Biochemist: This PqqD family protein, from a Verrucomicrobiota bacterium, mixes greasy side chains with acids and amides where its helices meet a strand. How does a nanobody cover the grease without stranding the polar groups?

Target: MTMDSIVVAGNDQVTTDLDGETIGLQMANGIYFNLNPVGTSVWKLIQEPRKVRRIYEELINEYTVQPEVCERDLLALLQQLAEAQLVIVES

Starting nanobody: QVQLVESGGGLVQPGGRLRLSCAASGFPVPIEIVQWYRQSPGTERELVAAIRMEDGVTDYGDSVKGRFTISRDNAKTTVYLEMNSLKPEDTATYYCSALVPWTSYWGRGTQVTVSS

Computed backbone of the complex, before any changes:
């Protein structure tokens, strides 16, 4: 997973919005997940294929975060979502 | 693959004790916080206990303080909830959650029933 990777949400989860957060169930592995408001913003962006760098640029513009922390945490989020079969890495 | 598996629930008499386990695997980043929640039918979910995985700092809900203890193993892959002096009011489904940046995961829960 790199800043030049292209990612998209997987096809086998059910989600709902609750108070600006996302609550969901990955159907294939049975894991429940909750995305906080920042994670929900990422989730909404990846409903279509997106380059990670473009997601990062959106987050930096929207939230007050240190650039290095945002990059680290965004990559960590996408990697752990991929390990949970919630994200597909297309490139 | 990311997994969280709760175990150790069961039927117990008032005043009894149980030990719940939360086994975490497949996380590509360190888990920051593990929490135990509980929920009875018709109620909102209640925070029971939390542990910060890096240093072991703990916090407890008021209703369980002094009776329940949260801890972690040396490998930081399993978190325990030791429940003592159990009351009928502790009857609930207990969920383990793992917090990583911007996300939490949680399992299907384990049932604890304290007979009246």
């Amino acid at each position: 997973m790199t800043m030049d990777s292209i990612v998209v949400a997987g096809n086998d989860q059910v989600t709902t919005d609750l108070d600006g957060e996302t609550i969901g169930l990955q159907m294939a592995n049975g894991i429940y997940f909750n995305l906080n408001p920042v994670g929900t913003s990422v989730w909404k962006l990846i409903q279509e294929p997106r380059k990670v760098r473009r997601i990062y640029e959106e987050l930096i513009n929207e939230y007050t975060v240190q650039p290095e922390v945002c990059e680290r945490d965004l990559l960590a989020l996408l990697q752990q979502l991929a390990e949970a079969q919630l994200v597909i890495v297309e490139s | 693959q990311v997994q969280l598996v709760e175990s150790g629930g069961g039927l117990v008499q008032p005043g009894g004790r149980l030990r719940l386990s939360c086994a975490a695997s497949g996380f590509p980043v360190p888990i920051e916080i593990v929490q135990w929640y509980r929920q009875s039918p018709g109620t909102e979910r209640e925070l029971v206990a939390a542990i910060r995985m890096e240093d072991g700092v703990t916090d407890y809900g008021d209703s369980v303080k002094g009776r329940f203890t949260i801890s972690r193993d040396n490998a930081k892959t399993t978190v325990y909830l030791e429940m003592n002096s159990l009351k009928p009011e502790d009857t609930a489904t207990y969920y383990c959650s793992a917090l990583v940046p911007w996300t939490s995961y949680w399992g299907r829960g384990t049932q604890v029933t304290v007979s009246s």

Structural biologist: Every structure and binding effect here is computed, not measured. Numbering runs sequentially along each chain, without an antibody scheme. Initially, the binder's CDR3 and adjoining W106 form backbone hydrogen bonds with target Y32, N34 and N36, while CDR1 lies against the helix carrying target Q80 and E83.

Biochemist: In CDR3, V100 rests against target Q80. What does V100→N do?

Structural biologist: It is predicted to impair binding severely, and no reliable pose emerges. An amide might seem a natural partner for glutamine, but valine's branched, nonpolar shape probably fits better.

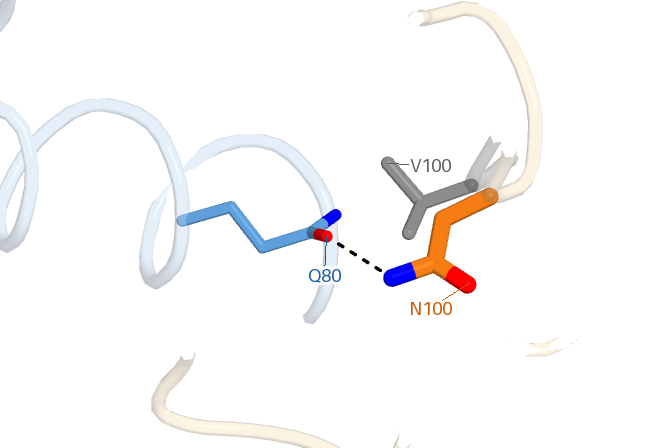
V100→N beside target Q80, with the old side chain gray, the new one orange and target residues blue. Only one of the repeated predictions is pictured each time, with dashes for its possible hydrogen bonds; only those that persist from model to model count as bonds in the text.

Biochemist: S104, also in CDR3, pairs its backbone with target N34. What about S104→T?

Structural biologist: Predicted binding is essentially unchanged, so serine stays. Threonine keeps the hydrogen bond, which needs no side-chain atoms.

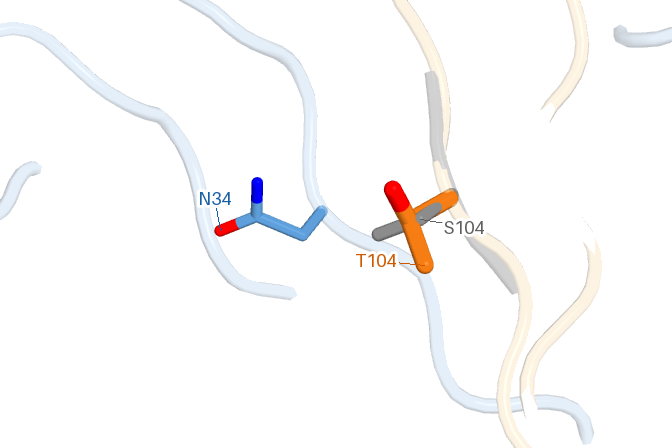
S104→T beside target N34.

Biochemist: Consider P28→S/P101→V/T103→V. In CDR1, P28 contacts target Q79, Q80 and E83. In CDR3, P101 touches target D73, while T103 meets L35 and hydrogen-bonds to Q80.

Structural biologist: This variant is predicted to improve binding and becomes the best design so far. S28 hydrogen-bonds to target E83, V101 still touches D73, and V103 nestles among L35, L77 and L81. Binder Q1 and V2 lose hydrogen bonds. A methyl replacing a hydroxyl plausibly suits those leucines, as serine suits the carboxylate, but no mutation can be credited alone.

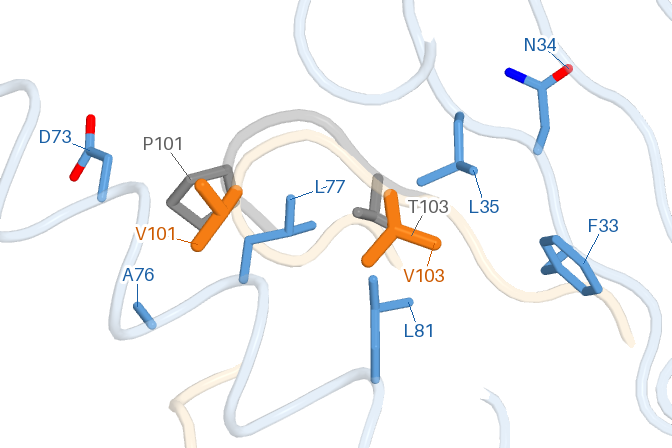
T103→V/P101→V near target L35, D73, L77 and L81.

Biochemist: With those carried forward, what about F27→L/S104→N/Y105→K? CDR1's F27 leans on target Q80, S104 pairs with N34, and CDR3's Y105 covers I31, F33, Q80 and A84.

Structural biologist: Together they are predicted to impair binding badly, leaving no trustworthy placement. Removing both aromatic rings and bringing a charge to a largely nonpolar patch could each contribute.

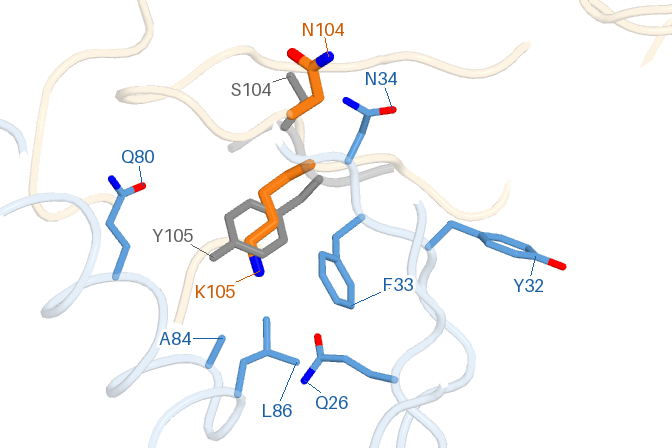
Y105→K/S104→N near target F33, N34, Q80 and A84.

Biochemist: And Y105→G alone, at that patch around target I31 and F33?

Structural biologist: That is predicted to impair binding drastically, with no convincing complex. Glycine presumably leaves the patch uncovered and loosens the backbone.

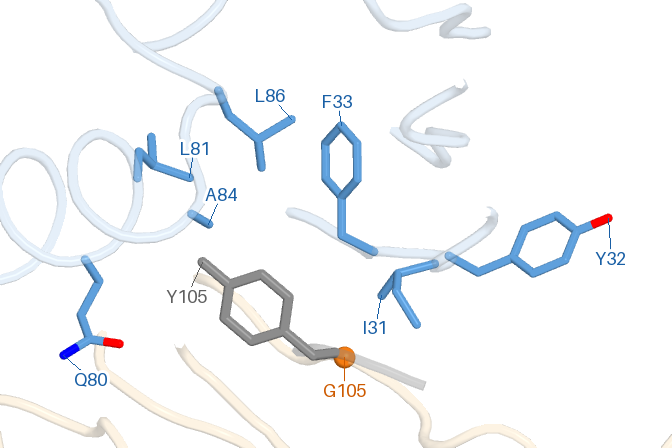
Y105→G near target I31, F33, Q80 and A84.

Biochemist: Take S28→V/V101→P/W102→G. S28 bonds to target E83 and V101 touches D73. CDR3's W102 pairs with the N36 backbone and sits among V38, G39, L59, D73, L74 and L77.

Structural biologist: The combination is predicted to impair binding greatly. G102 retains only the backbone bond, P101 grazes target L77, and V28 lies against Q79, Q80 and E83, with a backbone bond to Q80. Emptying the tryptophan's pocket is the likeliest cause, though it isn't isolated.

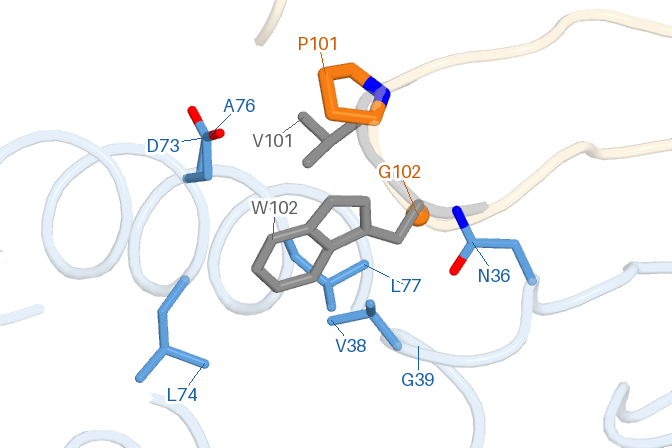
W102→G/V101→P near target N36, V38, D73, L74 and L77.

Biochemist: What of S28→N/W102→F/S104→V, changing the partners of target E83, that pocket and N34?

Structural biologist: It is predicted to impair binding sharply, and the pose becomes uncertain. Phenylalanine may underfill a space that fits indole, although the other mutations could share the blame.

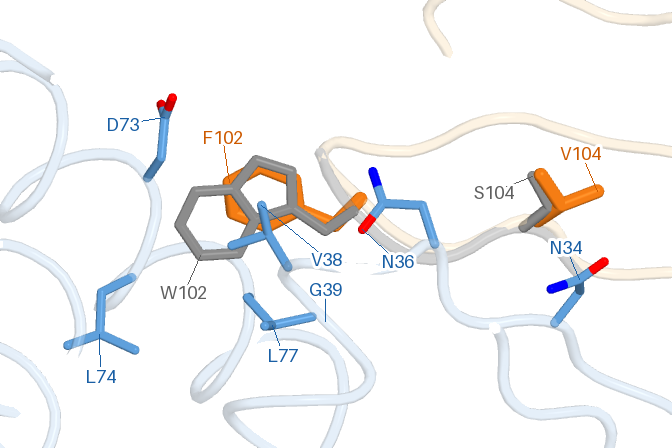
W102→F/S104→V near target N34, V38, L74 and L77.

Biochemist: Suppose the ring covering target I31, F33, Q80 and A84 becomes an amide, with Y105→Q.

Structural biologist: This is predicted to impair binding, though less than glycine. Q105 hydrogen-bonds to target Q80 but gives up the ring's packing, which a polar contact apparently cannot replace.

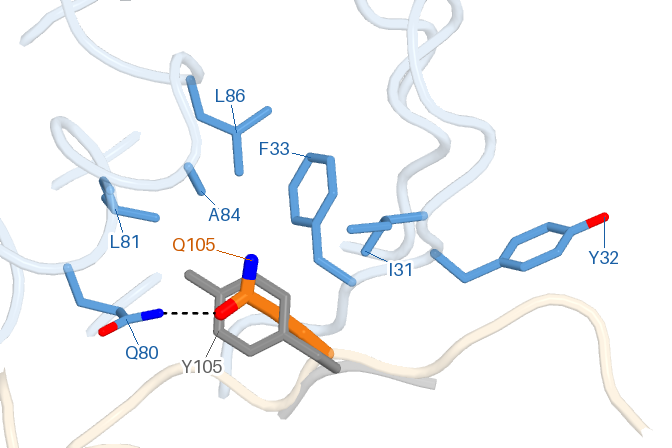
Y105→Q near target I31, F33, Q80 and A84.

Biochemist: How about F27→L/V103→S/Y105→P? F27 meets target Q80, V103 the leucine cluster, and Y105 the I31 and F33 patch.

Structural biologist: These are predicted to impair binding heavily, and no dependable arrangement is found. Serine offers the leucines little, while proline removes a ring and may distort the paired backbone.

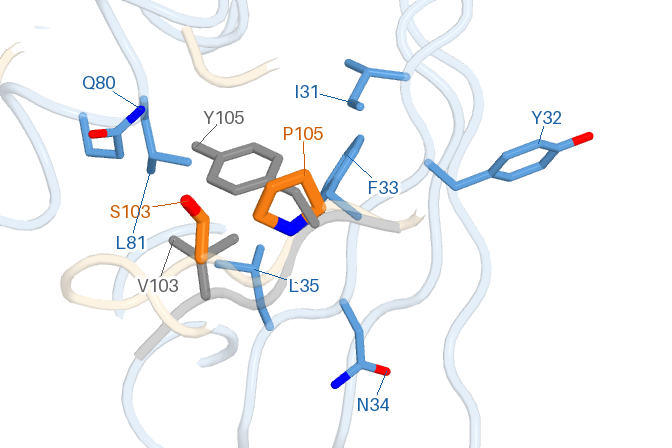
Y105→P/V103→S, laid onto the earlier design's pose, near target I31, F33, L35 and L81.

Biochemist: And S28→D/V103→A/Y105→D, where the present residues contact target E83, the leucines and the F33 patch, respectively?

Structural biologist: The variant is predicted to impair binding severely, without a credible docking. D28 could repel target E83, alanine may leave a gap, and D105 would put charge against nonpolar surface. Their effects can't be separated.

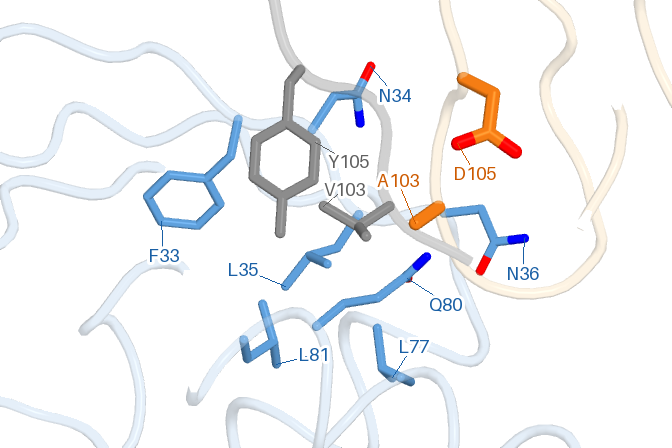
V103→A/Y105→D near target F33, L35, L77 and L81.

Biochemist: What happens with V29→E/M53→F/V57→S? CDR1's V29 only brushes target A76, Q79, Q80 and E83, and the other two, in CDR2, make no lasting contact.

Structural biologist: Predicted binding stays about level, so none is kept. E29 touches target A76 and bonds through its backbone to Q80, while S28 trades its hydrogen bonds to E83 for packing. Those changes may offset each other. Both CDR2 positions remain out of steady contact.

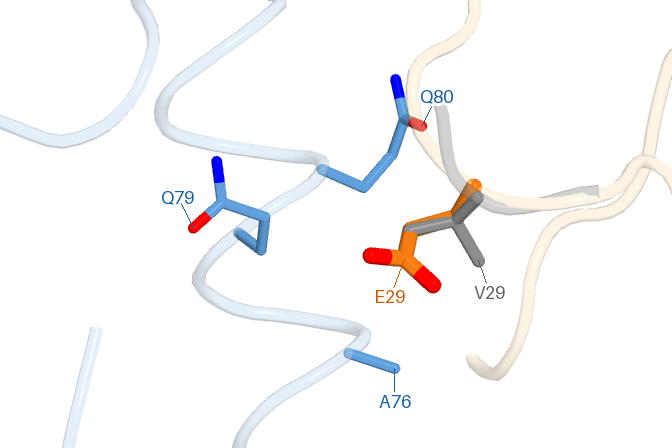
V29→E near target A76, Q79 and Q80.

Biochemist: Consider F27→N/S104→Y/Y105→F, at the contacts with target Q80, N34 and the F33 patch.

Structural biologist: This is predicted to impair binding greatly. Yet Y104 keeps the backbone bond, F105 covers the same target residues as tyrosine, and nearby CDR3 residues gain contacts. N27 only skims target Q80 and E83, and binder V2 leaves A84. Losing F27's ring or Y105's hydroxyl might matter, but the contacts don't settle it.

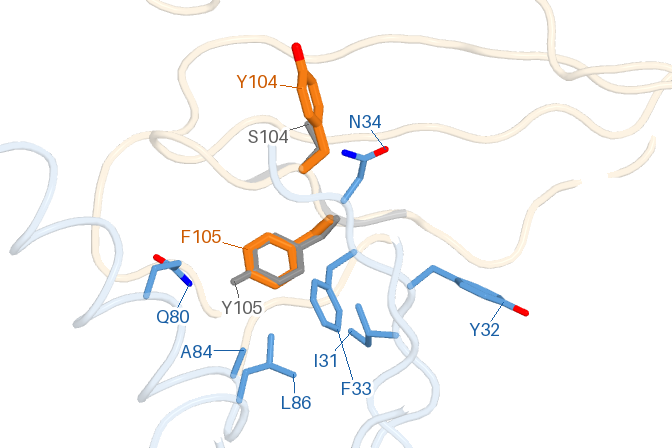
Y105→F/S104→Y near target I31, F33, N34 and A84.

Biochemist: Then F27→S/S28→R/S104→N, replacing the partners of target Q80, E83 and N34?

Structural biologist: The set is predicted to impair binding badly, and its position on the target is unresolved. Arginine could in principle pair with E83, but any benefit seems outweighed, perhaps by the loss of F27's ring.

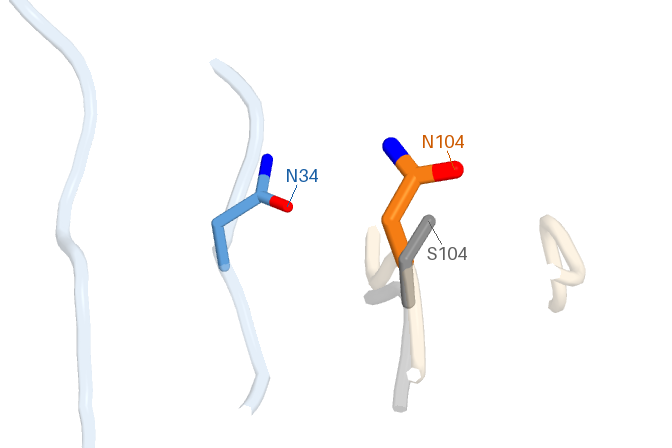
S104→N beside target N34.

Biochemist: Within CDR1, what about G26→S/S28→Y/V29→T? G26 just reaches target E83, S28 hydrogen-bonds to it, and V29 brushes the same helix.

Structural biologist: They are predicted to impair binding. S26 has no stable contact, and T29 makes a backbone bond to target Q80. Y28 lies against Q79 and E83, keeping the backbone bond to E83 but not the side-chain one. That loss may contribute, though the V29→E variant tolerated losing both.

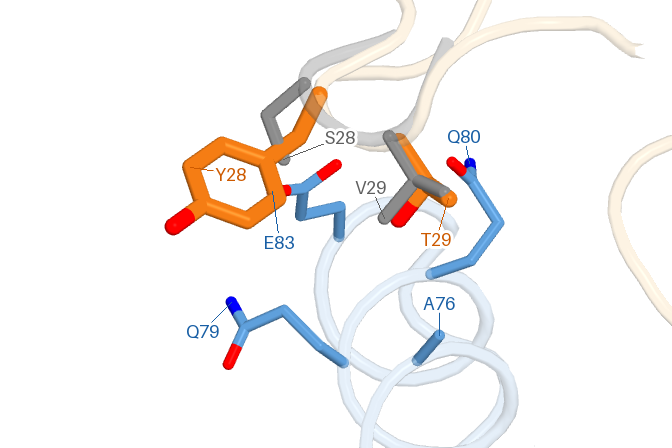
S28→Y/V29→T near target A76, Q79, Q80 and E83.

Biochemist: What does V100→A do to the residue resting on target Q80?

Structural biologist: It is predicted to impair binding sharply. A100 gains a backbone bond to Q80, but V103 loses target L81 and S28 loses its backbone bond to E83. Taken with the asparagine result, this suggests that valine's nonpolar bulk helps seat both loops.

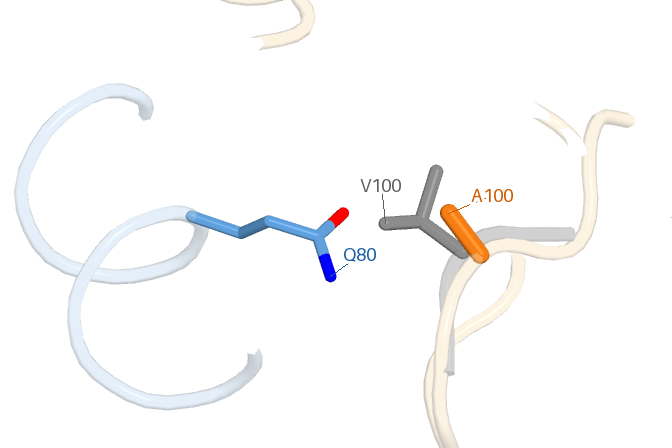
V100→A beside target Q80.

Biochemist: L99 in CDR3 has no persistent contact with the target. What about L99→R?

Structural biologist: The mutation is predicted to improve binding, giving a new best design so far. R99 makes no steady contact either, although binder V29 now settles against target Q79. An effect on loop shape or a longer-range attraction to the target's acids is conceivable, but the contacts don't explain the gain.

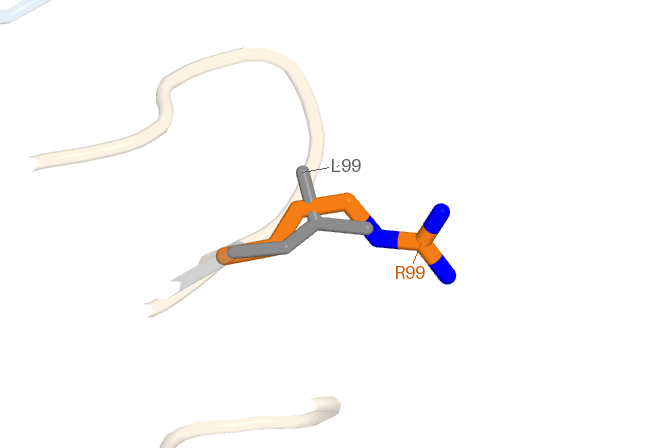
L99→R, with no target residue close enough to be drawn.

Biochemist: Which design comes out best overall?

Structural biologist: The one carrying P28→S/L99→R/P101→V/T103→V. It is predicted to bind far better than the start, with a confidently modelled interface.

Its sequence: QVQLVESGGGLVQPGGRLRLSCAASGFSVPIEIVQWYRQSPGTERELVAAIRMEDGVTDYGDSVKGRFTISRDNAKTTVYLEMNSLKPEDTATYYCSARVVWVSYWGRGTQVTVSS

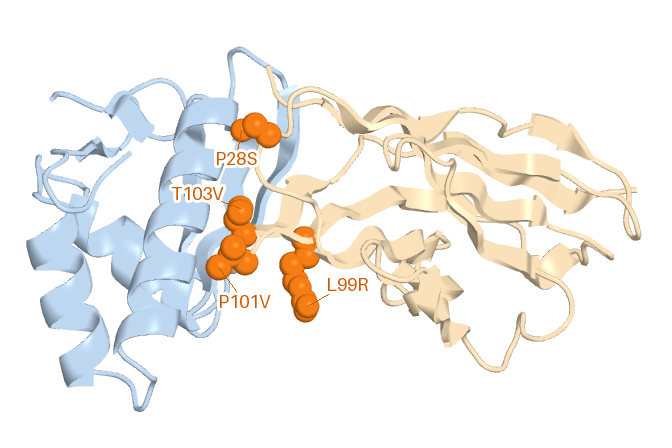
The whole final complex, with the target pale blue, the binder pale orange and side chains that differ from the start as orange spheres.

Biochemist: So what does this target want from a binder?

Structural biologist: The predictions favor backbone pairing flanked by well-fitted hydrophobic side chains. Binder W102, S104 and W106 pair with target N36, N34 and Y32, and position 104 accepts serine or threonine. Single mutations most clearly support valine at 100, against target Q80, and tyrosine at 105, covering I31, F33 and A84 and bonding to the Q80 backbone.

The predictions also favor tryptophan at 102 in the pocket lined by target V38, L59, L74 and L77, valine at 103 among the leucines, and phenylalanine at 27 against Q80, though these were changed only in combinations. Serine at 28, beside target E83, and valine at 101, beside D73, belong to a jointly favorable set. Arginine at 99 is favored for unclear reasons.

What they disfavor is shrinking the hydrophobic anchors or making them polar or charged. On this surface, a new hydrogen bond is not expected to repay the packing lost at 100 or 105.